Scientist: The target is the Wzy polymerase domain-containing protein from Aeromonas veronii.

Target sequence: INPMAWLTRVEFDVNSVRLMVGLQTNNKTELEAYLEWGQAFVRHTPRANIYANMVIALNALGRTEAANAMR

Starting minibinder: SDDEVLIYVAALELENRRTGERVTTVVQATDLDEANEKAKDALKEQYRLDDDWELVANGIFVRRGPPDAPAPDPDDVDPSSMLALARVLSEDA

Folding the sequences together gives this model.
Amino acid sequence: INPMAWLTRVEFDVNSVRLMVGLQTNNKTELEAYLEWGQAFVRHTPRANIYANMVIALNALGRTEAANAMR
Amino acid sequence: SDDEVLIYVAALELENRRTGERVTTVVQATDLDEANEKAKDALKEQYRLDDDWELVANGIFVRRGPPDAPAPDPDDVDPSSMLALARVLSEDA
Repeated sequence: INPMAWLTRVEFDVNSVRLMVGLQTNNKTELEAYLEWGQAFVRHTPRANIYANMVIALNALGRTEAANAMR
Repeated sequence: SDDEVLIYVAALELENRRTGERVTTVVQATDLDEANEKAKDALKEQYRLDDDWELVANGIFVRRGPPDAPAPDPDDVDPSSMLALARVLSEDA
């Protein structure tokens, strides 16, 4: 059993909280931190839910063209 | 001053694949990245002690309180049922 998969699950949960806090408090820094994490994560492990969350963060930042391009 | 801050609480439930025993570990910090590192360190330590442990549930929630608030008792936390983030943030509305 590989504990690095557990660390990845924890890291996913942490960044989900970062997104939620960023959205609820309209915190640009937290939203941008989520995007930075998500872009690095999907480079190696593409996941539909992470792309969807990045779209939400981009829209919250007012970057609708980038959000639409991401689908 | 007695200012309230956001406190990030990570709860981790592990089950031992050999014995079926379940343990809940709770860590917290006022900085989200610090809470992340504490949670990862706790998982590494549990696995180092016995590699039959498997992470079966995990959750992170946010509460508002004094920065020195005590960590929740692990016996009072259920990571699989935690949507506690909504409660803390709804208190801002």

Every structure and binding outcome here is computed, not measured.

The first step edits the binder's Leu12 to Phe, Asp33 to Tyr, Asn36 to Lys and Ile60 to Lys. Is predicted binding worse or better?

Colleague: Worse. Neither version has a reliable placement on the target, so contacts can't explain it. The start remains the running best.

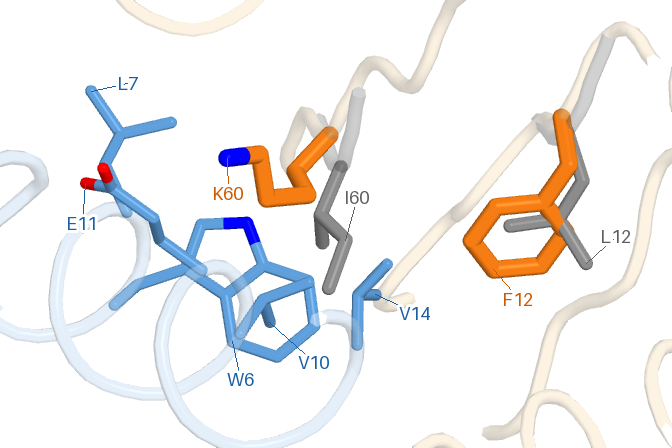
Binder edits Ile60 to Lys and Leu12 to Phe (old side chains gray, new orange), with the old binder overlaid on the new pose near target Trp6, Val10 and Val14 (blue). The close-ups each come from a single predicted structure, whose polar contacts are dashed; a bond that most other predictions lack is treated as absent in the text.

Scientist: What happens to affinity with Asn36 to Ala and Tyr47 to Trp, both in the first helix?

Colleague: Predicted affinity rises, and both stay. The binder now docks convincingly, with Ala36 against target Val14 and Trp47 against target Pro3 and Trp6. Both edits plausibly suit a nonpolar surface.

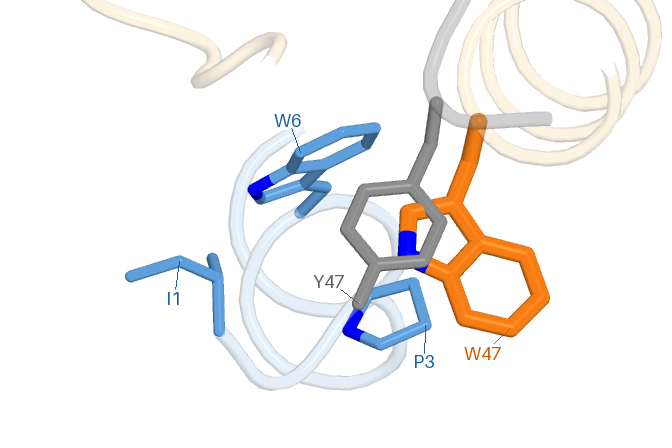
Binder Tyr47 to Trp, with target Ile1, Pro3 and Trp6.

Scientist: Binder Leu43 also touches target Trp6. Do Leu43 to Trp and Trp47 to Met strengthen or weaken the complex?

Colleague: They weaken it in the model and are dropped. The docking becomes uncertain again, perhaps because moving the large ring spoils the fit around Trp6.

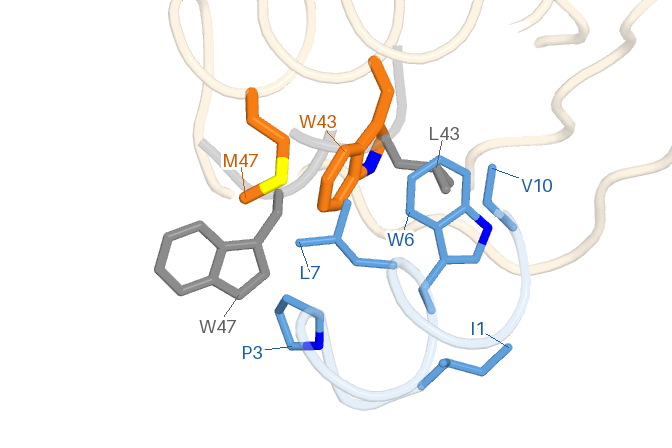
Binder Leu43 to Trp and Trp47 to Met, with target Pro3, Trp6 and Leu7.

Scientist: Binder Asn58, in the third strand, hydrogen-bonds to target Asp13. In the second helix, Leu85 touches target Met20, while Val88 has no lasting contact. True or false: Asn58 to Ser, Leu85 to Ile and Val88 to Thr would boost affinity.

Colleague: False; predicted affinity stays level, so none is kept. Ser58 bonds to target Arg9 as well as Asp13, Ile85 still meets Met20, and Thr88 stays clear.

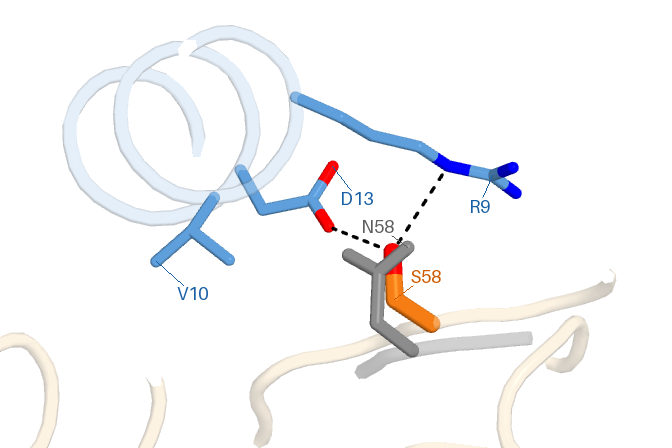
Binder Asn58 to Ser, with target Arg9 and Asp13.

Scientist: In the third strand, Trp53 grazes target Trp6 and Arg64 has no stable partner. Are Trp53 to Tyr and Arg64 to Leu likely to strengthen binding?

Colleague: No, they are predicted to be neutral and are left out. Both positions stay peripheral, though binder Leu55 and Asn58 gain hydrogen bonds to target Arg9.

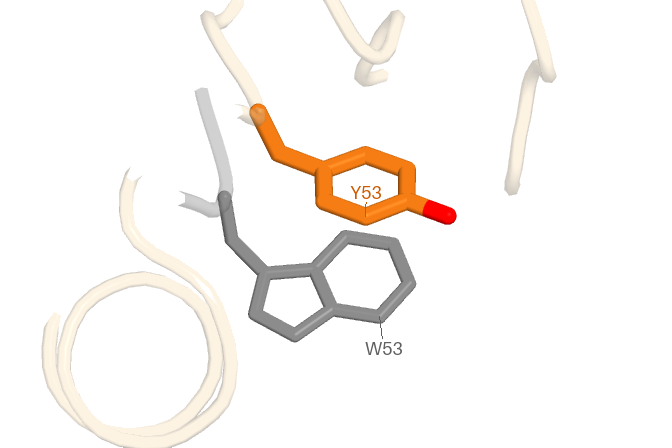
Binder Trp53 to Tyr, with no target residue close enough to show.

Scientist: Binder Lys44 rests on target Leu7, while Met82 and Ser90 make no regular contact. Are Lys44 to Ile, Met82 to Arg and Ser90 to Arg gain-of-affinity edits?

Colleague: Together, yes: computed affinity improves, and they join the running best. Ile44 covers Leu7 with a wholly nonpolar side chain, which may help, while neither arginine engages. The previous step's bonds to Arg9 also appear, but brought no gain there.

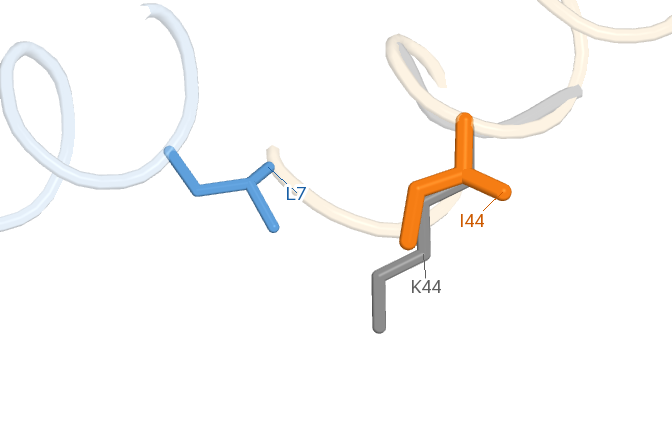
Binder Lys44 to Ile, with target Leu7.

Scientist: Binder Leu12 brushes target Val10, Asn58 bonds to target Arg9 and Asp13, Ile60 lies on target Asp13, Val14 and Val17, and Leu85 on target Met20. Is binding worse or better with Leu12 to His, Asn58 to Ser, Ile60 to Val and Leu85 to Ile?

Colleague: Better, by prediction, and all carry forward. His12 and binder Ala39 settle against Val10, the other edited positions keep their partners, and binder Leu55 loses its backbone bond to Arg9. Smaller side chains at 58 and 60 may let the surfaces sit closer, though Ser58 was in a neutral set earlier.

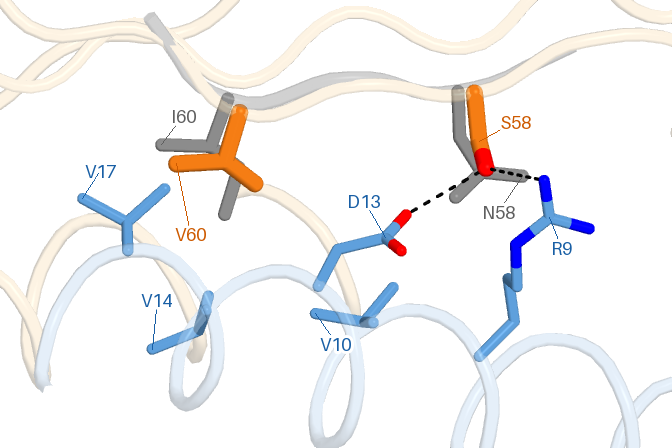
Binder Ile60 to Val and Asn58 to Ser, with target Arg9, Asp13, Val14 and Val17.

Scientist: Ala35, in the first helix, has no consistent contact. What happens to affinity with Ala35 to Leu?

Colleague: Modelled affinity rises, so Leu35 stays. It only skims target Val14, and binder His12, Leu32 and Lys40 each lose some packing, so the contacts don't explain the gain.

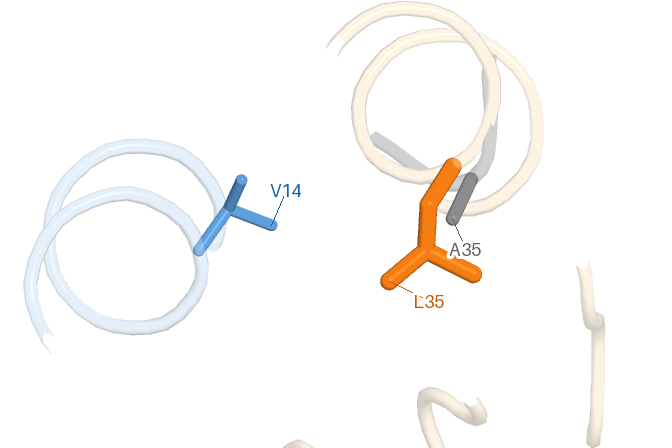
Binder Ala35 to Leu, with target Val14.

Scientist: Does Leu43 to Tyr, at the position touching target Trp6, strengthen or weaken the complex?

Colleague: It weakens the predicted complex greatly, and Leu43 stays. Tyr43 reaches target Pro3 as well as Trp6, but binder Trp47 loses Trp6 and Ile44 loses target Leu7. The ring probably crowds its neighbours off their partners.

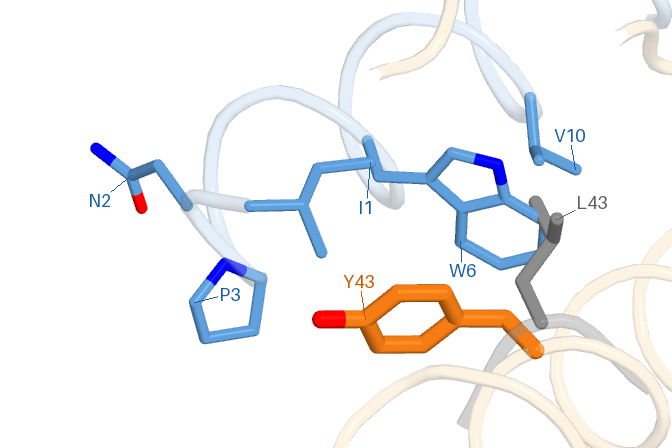
Binder Leu43 to Tyr, with target Pro3, Trp6 and Val10.

Scientist: Binder Ala36 sits on target Val14, and Leu55 on target Trp6 and Arg9. True or false: Ala36 to Leu and Leu55 to Phe would boost affinity.

Colleague: False; predicted affinity goes down, and both are discarded. Phe55 keeps the same partners and Leu36 adds target Val10 and Glu11, but binder Ala39 loses Val10 and Arg17 loses target Ile1. The added bulk may prop the surfaces apart.

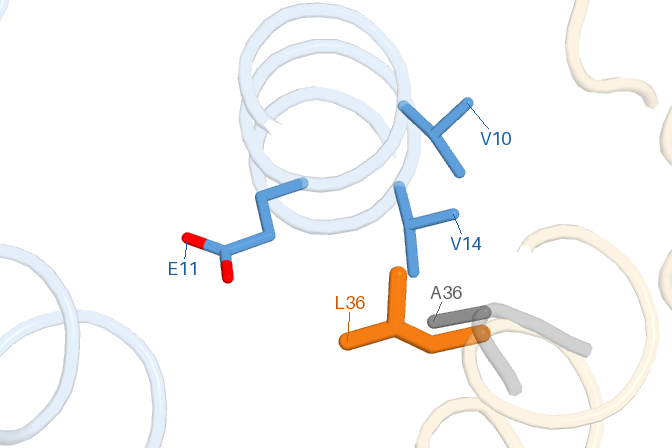
Binder Ala36 to Leu, with target Val10, Glu11 and Val14.

Scientist: Binder Lys40 lies across target Leu7 and Val10 and forms a salt bridge with target Glu11. Ala36 touches target Val14, while Leu6 and Val88 have no firm contacts. Are Leu6 to Arg, Ala36 to Ile, Lys40 to Ala and Val88 to Leu likely to strengthen binding?

Colleague: No, they are expected to weaken it greatly, and none survives. Ala40 loses the salt bridge and hardly reaches Leu7, while Ile36 adds bulk against Val10. Either could be costly. Arg6 merely grazes target Thr25, and Leu88 stays clear.

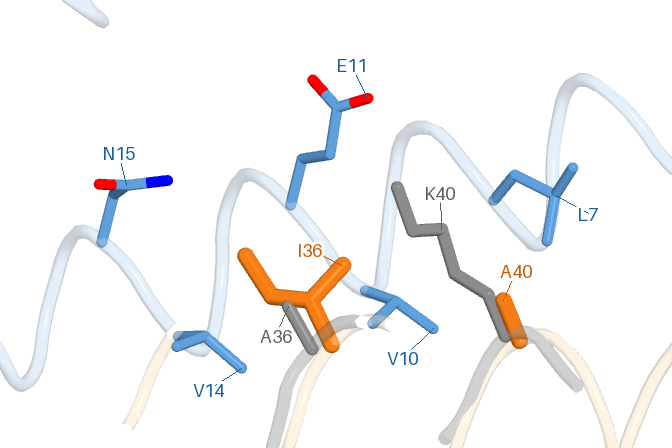
Binder Ala36 to Ile and Lys40 to Ala, with target Leu7, Val10, Glu11 and Val14.

Scientist: Glu54, in the third strand, just reaches target Trp6. Is Glu54 to Leu a gain-of-affinity edit?

Colleague: No, computed affinity is essentially unchanged, so Glu54 remains. Leu54 touches target Ile1, but that chain end may be too mobile to offer much.

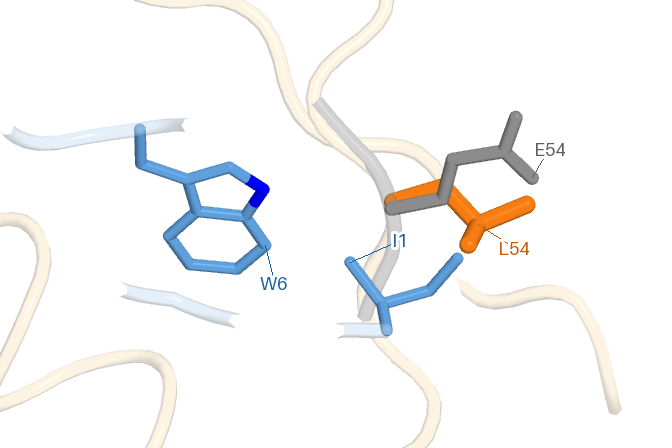
Binder Glu54 to Leu, with target Ile1 and Trp6.

Scientist: Binder His12 now only brushes target Val10. Is binding worse or better with His12 to Leu?

Colleague: Neither, in the prediction, and His12 stays. Leucine touches just as lightly, which suggests histidine isn't what sustains the earlier gain.

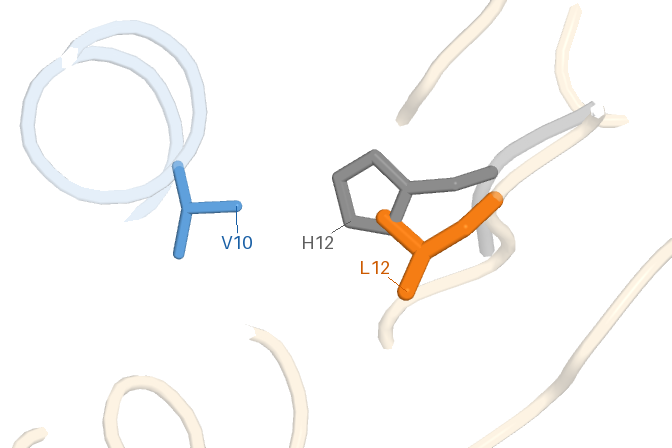
Binder His12 to Leu, with target Val10.

Scientist: Val23, in the second strand, has no persistent contact, and Gly59, in the third, grazes target Asp13. What happens with Val23 to Ile and Gly59 to Asn?

Colleague: Predicted affinity rises, and both are adopted. Neither holds a target contact, while binder Ser58 loses its bond to target Arg9 and Val60 loses target Val14. The contacts leave this gain unexplained.

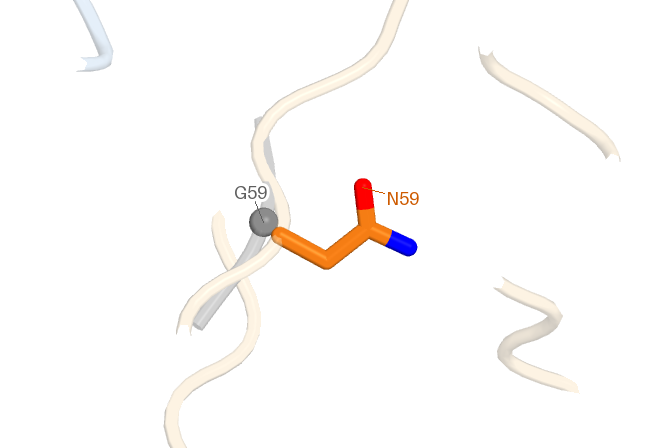
Binder Gly59 to Asn, with no target residue close enough to show.

Scientist: Binder Tyr8 and Val60 both touch target Val17, and Val60 also meets target Asp13. Ala86 skims target Gln24, and loop residue Ser81 has no partner. Do Tyr8 to Phe, Val60 to Ile, Ser81 to Thr and Ala86 to Leu strengthen or weaken the complex?

Colleague: Neither, as modelled, so the running best stands. Phe8 adds target Val21 and Ile60 adds target Val14, while Thr81 and Leu86 hold no contact. These similar side chains may simply do much the same job.

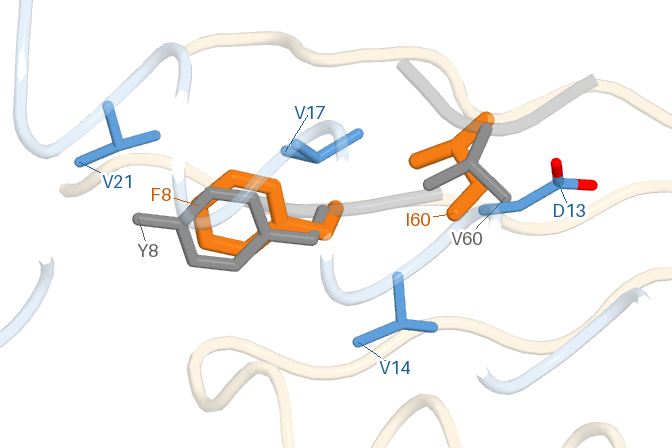
Binder Val60 to Ile and Tyr8 to Phe, with target Val14, Val17 and Val21.

Scientist: Binder Glu15, Pro79 and Ala93 lack stable contacts, and Ala86 still skims target Gln24. True or false: Glu15 to Arg, Pro79 to Ser, Ala86 to Leu and Ala93 to Gln would boost affinity.

Colleague: True, predicted affinity goes up, and all are kept. Of these, only Leu86 engages, lying against Gln24. Binder Tyr8, Val60 and Arg82 also pick up target Val21, Val14 and Met20, respectively. Broader packing may explain it, but Leu86 was in the previous neutral set, so its effect could depend on context.

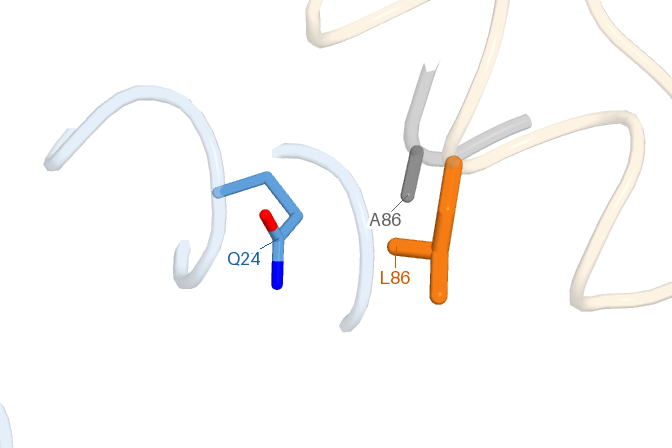
Binder Ala86 to Leu, with target Gln24.

Scientist: Binder Leu43 rests on target Trp6, Val62 brushes target Val17, and Leu89 lies against target Val21 and Gln24. Are Leu43 to Met, Val62 to Arg and Leu89 to Phe likely to strengthen binding?

Colleague: No, they are predicted to weaken it sharply and are dropped. The binder shifts: Met43 keeps Trp6 and Arg62 hydrogen-bonds to Gln24, but Phe89 moves onto target Met20, which binder Arg82 and Ile85 lose. The larger residues may unseat the second helix, though Met43 could share the blame.

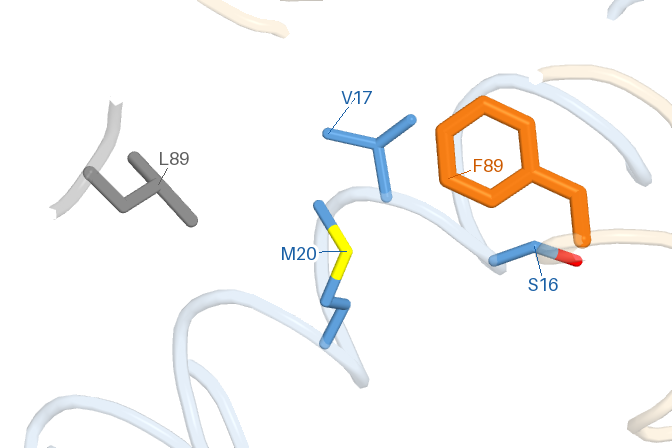
Binder Leu89 to Phe, with the old binder overlaid on the new pose near target Ser16, Val17 and Met20.

Scientist: Which design comes out best overall?

Colleague: The one from step sixteen, which docks confidently and is predicted to bind far better than the start.

Final sequence: SDDEVLIYVAAHELRNRRTGERITTVVQATDLDELAEKAKDALIEQWRLDDDWELVASNVFVRRGPPDAPAPDPDDVDSSSRLAILRVLREDQ

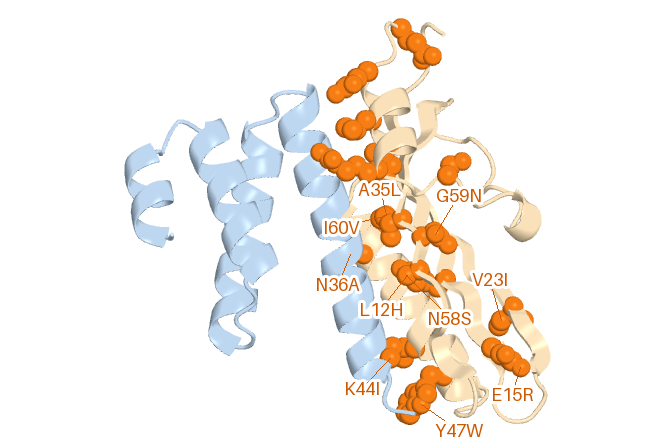
The final complex, with the target pale blue, the binder pale orange and side chains that differ from the start as orange spheres.

Scientist: What does this target want from a binder?

Colleague: The predictions favor nonpolar cover along its helical face. Binder Leu43, Ile44 and Trp47 gather around target Pro3, Trp6 and Leu7, with Leu14 and Leu55 also on Trp6. Small Ala36 and Ala39 meet target Val14 and Val10. Further along, binder Tyr8 and Val60 cover target Val17, while Ile85, Leu86 and Leu89 cover the patch of target Met20, Val21 and Gln24.

The target's charged residues take complementary partners: binder Lys40 for Glu11, Asp33 for Arg18, and a hydrogen bond from Ser58 for Asp13.

Above all, the predictions favor avoiding an aromatic ring at binder position 43. They also lean against bulk at 36, removing Lys40 or Trp47, and enlarging 62 and 89, although those edits only came in groups. Extra contacts alone don't guarantee better predicted binding, especially when they cost neighbouring residues theirs.